The target is the damage-inducible protein DinB from Flavobacterium.

Target sequence: MEKTKTSEGNMERSIIYQAWLLQNRKISDLVHKLSDEDLKKDVAFGRNSGLYLLGHLIASNDLLLPLFGFGEKMYPEYEKIFLCCPDKCAQNFPAVKEVKSHWFALNEYLNLKFASINEKHWIENDKSYYQLKTMLTIVNHQCYHLGQLAFLL

Starting minibinder sequence: MKEFVRKIVVAYILIFEVPDDVRDEMLSIIDSAETDDQVKEAFDRTLAVLYDDLRKRGYFGDN

Structure prediction before any mutation:
């Protein structure tokens, strides 16, 4: 069993990576379709705005950088704005165009980093169990918010 | 290993906007672990606590 864990771990991470990639492509497609004004709207009465959710997804995906050893967060200020403080009234949000551009920049960087790992085959290490579970959890989180964002179409 | 895993638990608390009582339970579970085997068991338990909270909040369509 331990003799084949590396091969099984690589396949599991590749499958979860493809699910993450698919979800991020769907989010990017929605961001292209939504106007800046549409993104400012709440996804439903009494719920978060599209802009808050996009910033929330940026902050969430940014956590993958240190988790996988790709470097530090690209947008560390997003955590305080979009993860630590749900009260919109107490926060100044970045401009919509800025948040959109940060989503695409973060996605491009992450795609390049994960593609390079896939080509070299993922190497199992002491952190692999936790990396796998965390990426799956982030995929589930993104699927949930993708559904919320789709209400803005 | 404990420090790495604890950072993941904190990330989950932030990502899912976990309520204070659930956050305190999750951190207590991971902070009580001493060995790497205990850390793995504690991590799986924190995931169970998180998913139970998400289910109660209707995250999975149960409500």
């Amino acid at each position: 069993m331990e003799k084949t864990k590396t091969s099984e771990g690589n396949m599991e991470r590749s499958i979860i990576y493809q699910a993450w990639l698919l979800q991020n492509r769907k989010i990017s497609d929605l961001v292209h379709k939504l106007s800046d004004e549409d993104l400012k709207k709440d996804v439903a009465f009494g719920r978060n705005s599209g802009l808050y959710l996009l910033g929330h997804l940026i902050a969430s995906n940014d956590l993958l950088l240190p988790l996988f050893g790709f470097g530090e967060k690209m947008y560390p200020e997003y955590e305080k704005i979009f993860l630590c403080c749900p009260d919109k009234c107490a926060q100044n949000f970045p401009a919509v165009k800025e948040v959109k551009s940060h989503w695409f920049a973060l996605n491009e960087y992450l795609n390049l980093k994960f593609a390079s790992i896939n080509e070299k085959h993922w190497i199992e290490n002491d952190k692999s169990y936790y990396q796998l579970k965390t990426m799956l959890t982030i995929v589930n989180h993104q699927c949930y918010h993708l559904g919320q964002l789709a209400f803005l179409l | 290993m404990k420090e790495f895993v604890r950072k993941i638990v904190v990330a989950y608390i932030l990502i899912f906007e976990v309520p204070d009582d659930v956050r305190d339970e999750m951190l207590s579970i991971i902070d009580s672990a001493e060995t790497d085997d205990q850390v793995k068991e504690a991590f799986d338990r924190t995931l169970a606590v998180l998913y139970d909270d998400l289910r109660k909040r209707g995250y999975f369509g149960d409500n």

All structures and binding effects are computed rather than measured.

## Design 1: F4Y

Binder variant F4Y has higher predicted affinity than the starting design, the initial baseline. In helix 1, F4 rests against target L67 and K127. Tyrosine keeps these contacts and adds hydrogen bonds to the L67 backbone and Q131, suggesting that its hydroxyl anchors an already well-placed ring. The edit is carried forward.

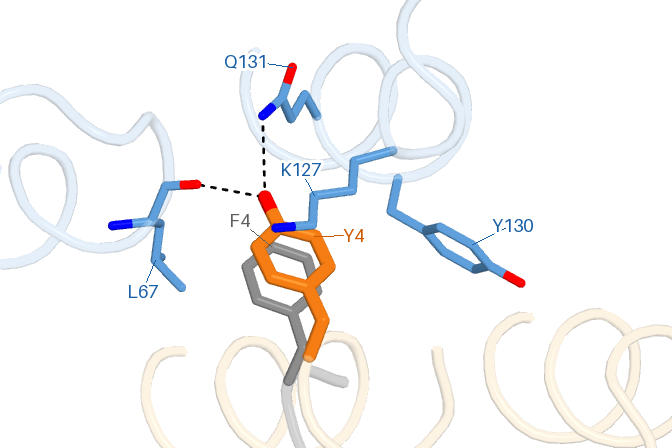
F4Y beside target L67, K127, Y130 and Q131, with the old side chain gray, the new one orange and target residues blue. Each close-up shows one of several predicted models, with close polar atoms joined by dashes; only those that persist from model to model count as bonds in the text.

## Design 2: Y59W

Under Y59W, predicted binding is better. This binder loop residue contacts target Y144 as tyrosine and also reaches H141 as tryptophan. The larger ring probably covers more of this aromatic surface. W59 joins Y4 in the baseline.

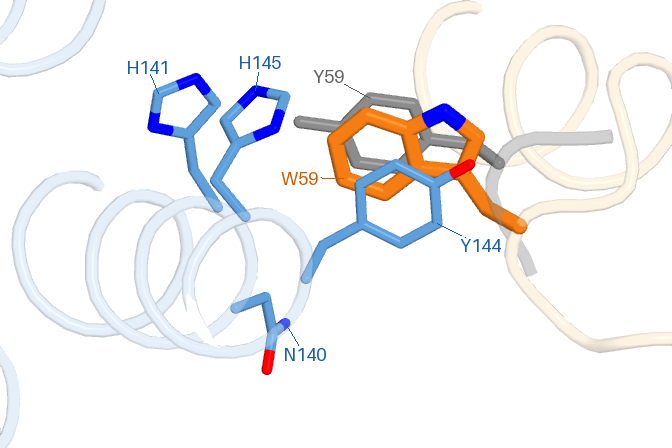
Y59W with target N140, H141, Y144 and H145.

## Design 3: K40G

Should K40G be made, recognition of the target is expected to deteriorate. Glycine in helix 3 keeps the backbone hydrogen bond to target Y130 but gives up lysine's packing against Y129. Binder Y12, D44 and Y51 also lose hydrogen bonds, despite new packing by L14 and W59. The missing side chain and a more flexible helix may both contribute. K40 is retained.

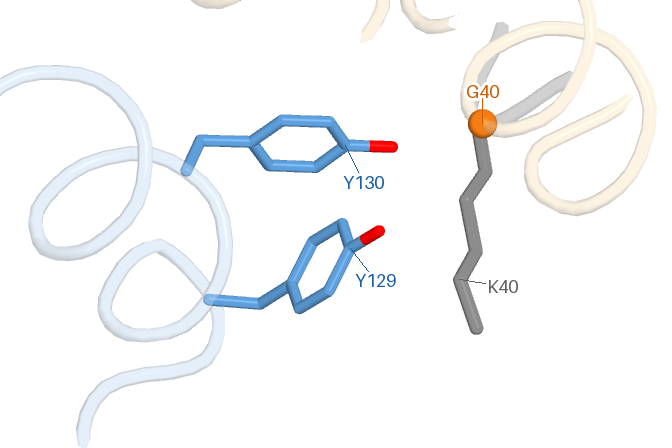
K40G with target Y129 and Y130.

## Design 4: D44A

Variant D44A has much lower predicted affinity than the baseline. From helix 3, D44 lies against target Y129, hydrogen-bonds to it and forms a salt bridge with K133. Alanine can make neither polar interaction, and the variant cannot be placed reliably on the target. D44, a likely anchor, stays.

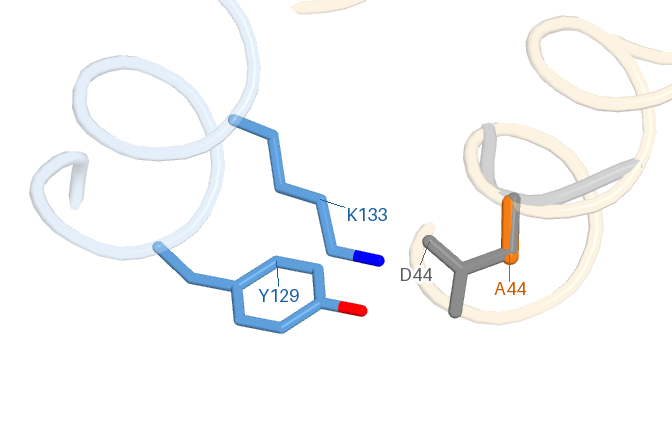
D44A laid onto the earlier design's pose, with target Y129 and K133.

## Design 5: L50Y

Under L50Y, modelled binding is worse. L50 in helix 3 only grazes target T137, and tyrosine finds no stable partner. Binder Y51 loses its hydrogen bond to target N140, while binder Y12 switches from T134 to the K133 backbone. The larger ring may therefore act by disturbing its neighbours. The edit is dropped.

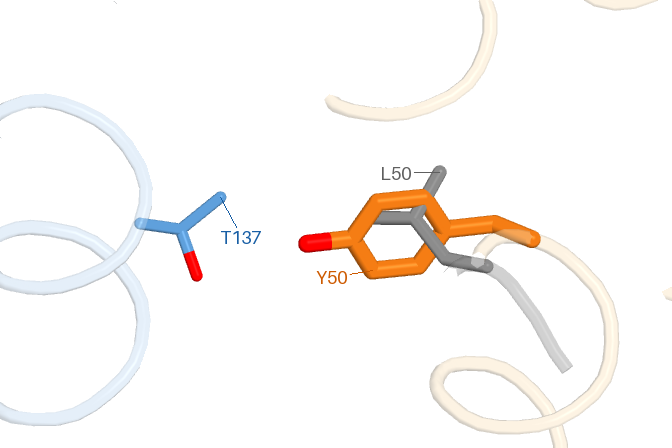
L50Y with target T137.

## Design 6: D44Y

With D44Y, recognition is predicted to deteriorate sharply. The binder adopts a different pose, in which residue 44 leaves target Y129 and K133 for Y144, Q148 and F151, hydrogen-bonding to Q148. These contacts apparently cannot replace the aspartate's charge pairing. The baseline is unchanged.

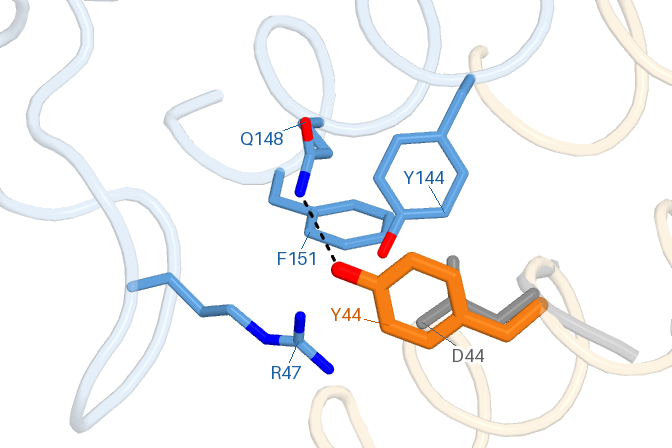
D44Y with the old binder laid onto the new pose, near target R47, Y144, Q148 and F151.

## Design 7: K7Y

Variant K7Y shows decreased computed affinity relative to the baseline. K7 in helix 1 scarcely reaches target L67, whereas tyrosine sits against P66 and L67 and hydrogen-bonds to the L63 backbone. Binder I8, L14 and F43 also gain packing, so the contacts do not explain the decline. K7 is kept.

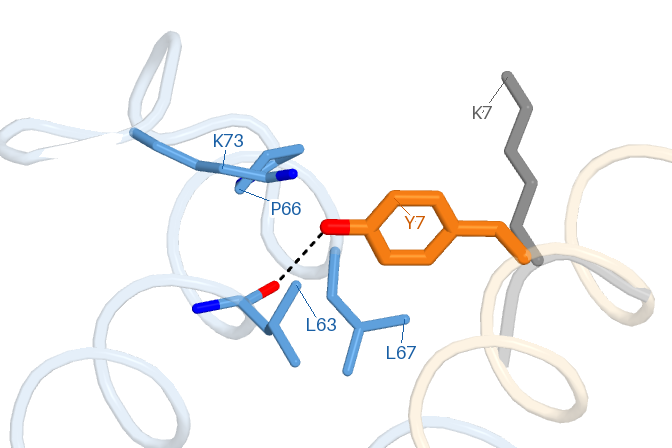
K7Y with target L63, P66, L67 and K73.

## Design 8: Y12H

Under Y12H, predicted binding is better. Both rings pack from helix 1 against target T134 and T137, but histidine moves the hydrogen bond from T134 to T137. Binder Y51 also gains packing against T137. The smaller polar ring may fit these threonines more comfortably. The baseline becomes F4Y/Y12H/Y59W.

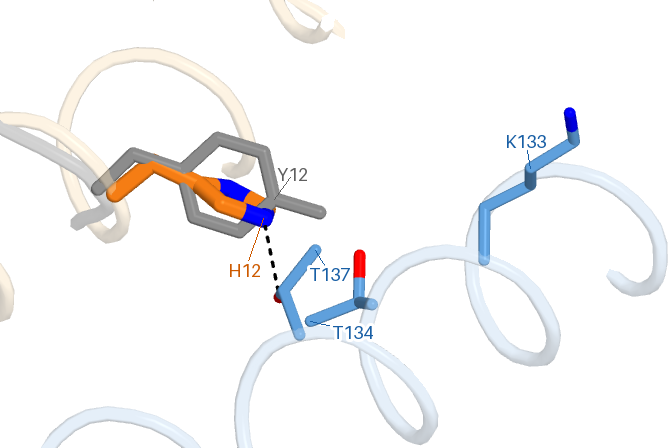
Y12H with target K133, T134 and T137.

## Design 9: D44K

Should D44K be made, recognition is expected to deteriorate. Lysine only brushes target Y129, losing both that hydrogen bond and the salt bridge to K133. Binder L14 and L47 also lose contact with target L83 and K133, respectively. A positive side chain is presumably a poor partner for K133, and D44 remains.

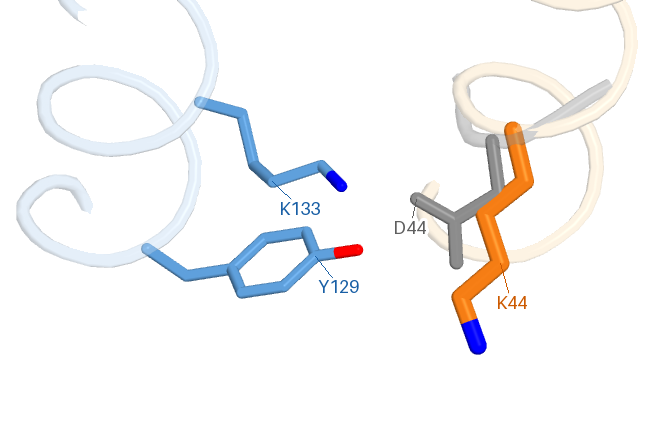
D44K with target Y129 and K133.

## Design 10: Y4W

Variant Y4W has lower predicted affinity than the baseline. Tryptophan keeps the packing against target L67 and K127 and adds Y130, but lacks the hydrogen bonds to the L67 backbone and Q131. As with phenylalanine, aromatic surface alone seems less useful than a ring bearing a hydroxyl. Y4 is retained.

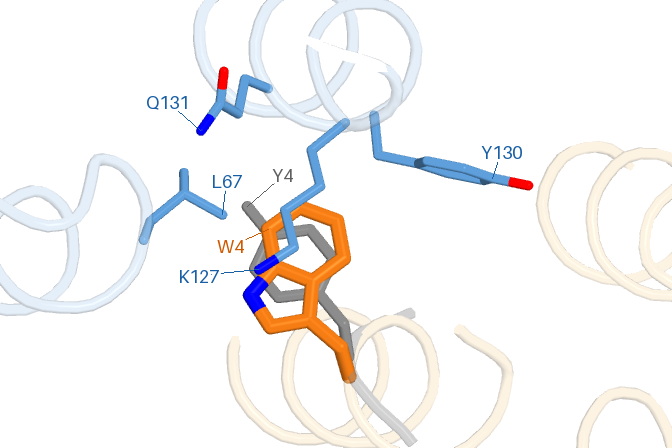
Y4W with target L67, K127, Y130 and Q131.

## Design 11: Y4R

Under Y4R, modelled binding is far worse. Arginine loses tyrosine's packing and hydrogen bonds and brings a positive charge close to target K127. Binder M1 also comes away from target D126 and K127. Repulsion added to the loss of the ring plausibly explains the large decline. The edit is discarded.

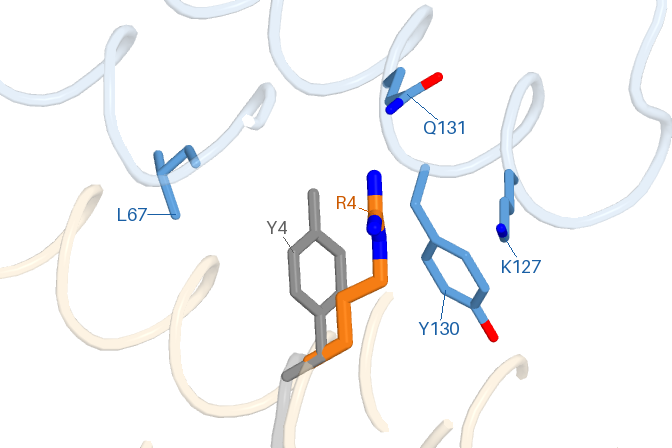
Y4R with target L67, K127, Y130 and Q131.

## Design 12: E17R

With E17R, recognition is predicted to continue essentially unaltered. In the loop after helix 1, E17 hydrogen-bonds to target Y52 and rests against H56. Arginine keeps H56, adds P86 and bonds to the L83 backbone instead of Y52. The exchange appears roughly even despite the reversed charge, and the baseline keeps E17.

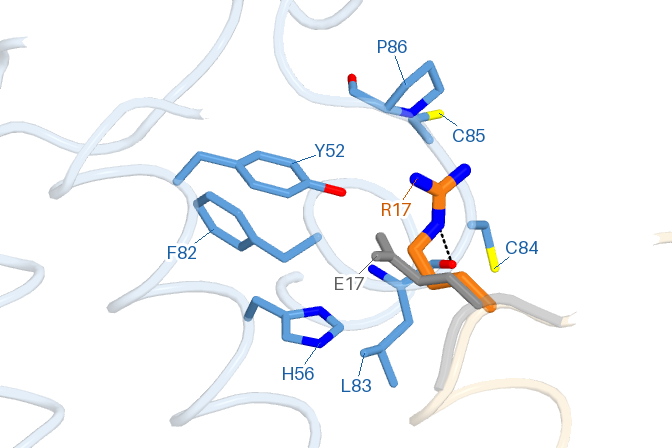
E17R with nearby target residues including Y52, H56, L83 and P86.

## Design 13: A11F

Variant A11F roughly matches the baseline in computed affinity. A11 in helix 1 makes marginal contact with target L63 and L67, while phenylalanine engages both, along with L64, T134 and I138. However, binder L14 and I15 lose L63, and I15 also loses I138. The ring seems to gain packing at its neighbours' expense and is not carried forward.

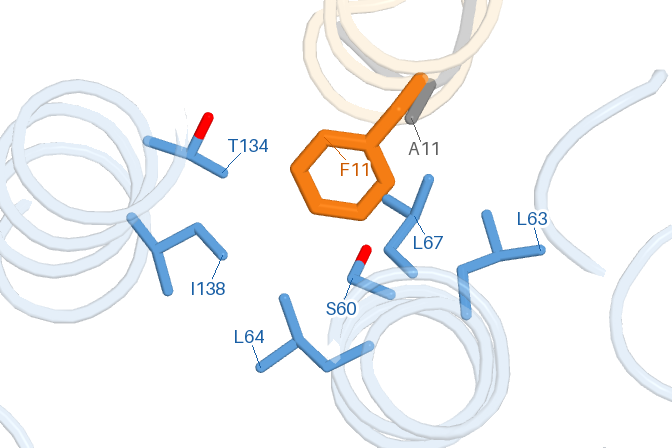
A11F with target S60, L63, L64, L67, T134 and I138.

## Design 14: I15H

Under I15H, predicted binding is far worse. I15 in helix 1 nestles among target S60, L63, I138 and H141, and its backbone hydrogen-bonds to H56 and H141. Histidine keeps only S60 and the H56 bond, turning toward A59 and L83. Binder Y4 and L14 also lose their respective contacts with Q131 and L63. A polar ring probably suits this partly hydrophobic site poorly. I15 stays.

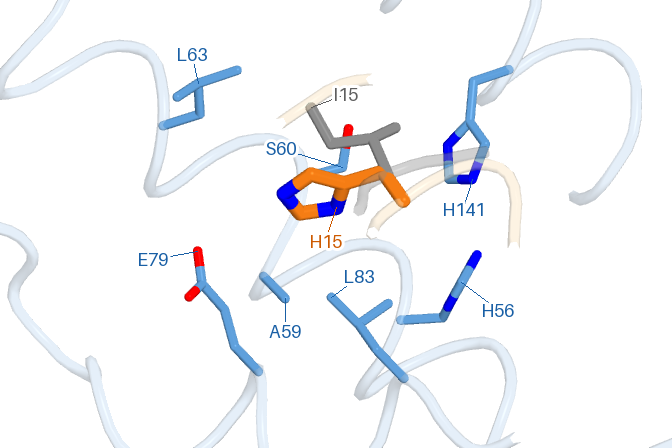
I15H with target H56, A59, S60, L63, E79, L83 and H141.

## Design 15: D44Y

Should D44Y be made on the baseline that now carries H12, recognition is again expected to deteriorate sharply. The pose changes, the aspartate's bonds to target Y129 and K133 disappear, and this time tyrosine has no consistent target contact. This supports a role for D44 in setting the pose, and it is retained.

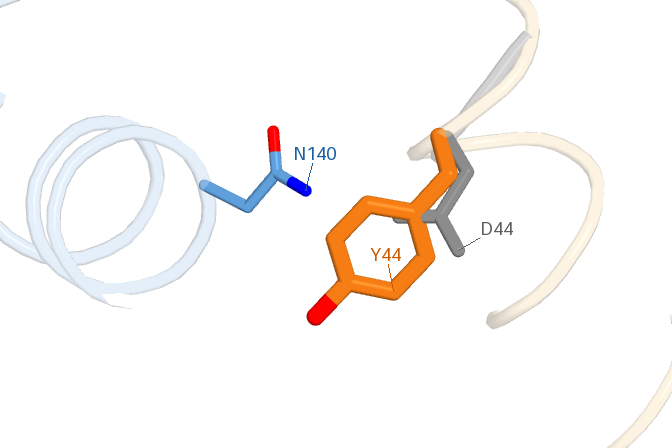
D44Y with the old binder laid onto the new pose, near target N140.

## Design 16: I8N

Variant I8N has about the same predicted affinity as the baseline. Asparagine in helix 1 preserves isoleucine's contact with target L67 and adds a hydrogen bond to T134. Meanwhile, binder Y4 loses its bond to Q131 and binder L14 its contact with L83. The gains and losses may cancel, and I8 is kept.

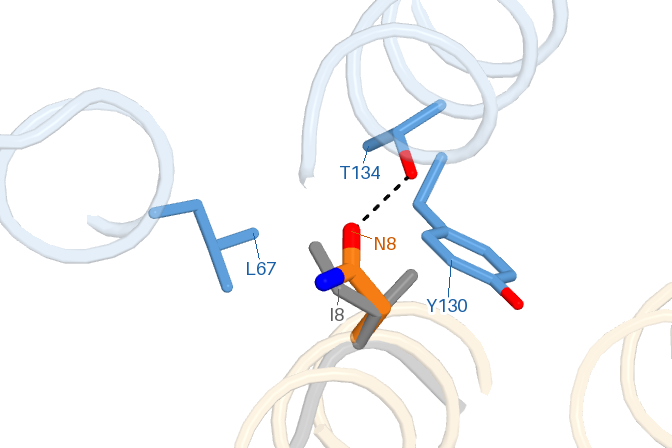
I8N with target L67, Y130 and T134.

## Final design and target preferences

The highest-ranked design is F4Y/Y12H/Y59W, with far better predicted binding than the start and a confidently modelled interface.

Final sequence: MKEYVRKIVVAHILIFEVPDDVRDEMLSIIDSAETDDQVKEAFDRTLAVLYDDLRKRGWFGDN

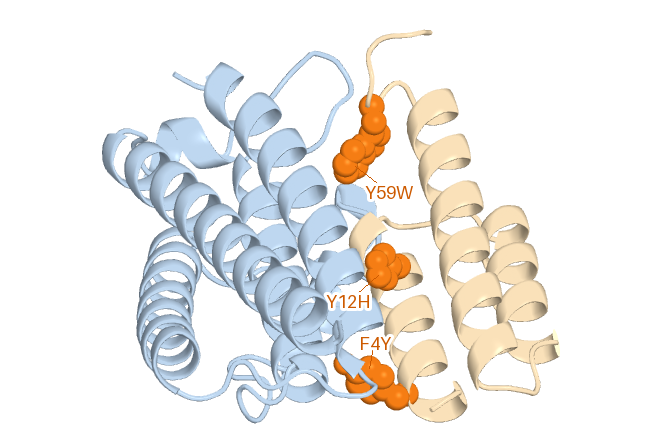
The final complex, with the target pale blue, the binder pale orange and the side chains changed by F4Y/Y12H/Y59W as orange spheres.

The predictions favor an interface carried by binder helices 1 and 3. On helix 1, they prefer a hydroxyl-bearing ring at position 4 for target L67, K127 and Q131, a compact polar ring at 12 for T134 and T137, and a branched hydrophobic side chain at 15 for L63 and I138. On helix 3, they favor aspartate at 44 for target Y129 and K133, supported by a side chain at 40 that reaches Y129. At loop position 59, a large aromatic spanning target H141 and Y144 is preferred.

Binder positions 8, 11 and 17 tolerate the substitutions tried, without clear predicted gain. The predictions argue against replacing D44, placing positive charge at 4, or introducing histidine at 15, glycine at 40 or tyrosine at 7 or 50. Added contacts alone do not reliably improve modelled binding, so each is best weighed against what the rest of the interface loses.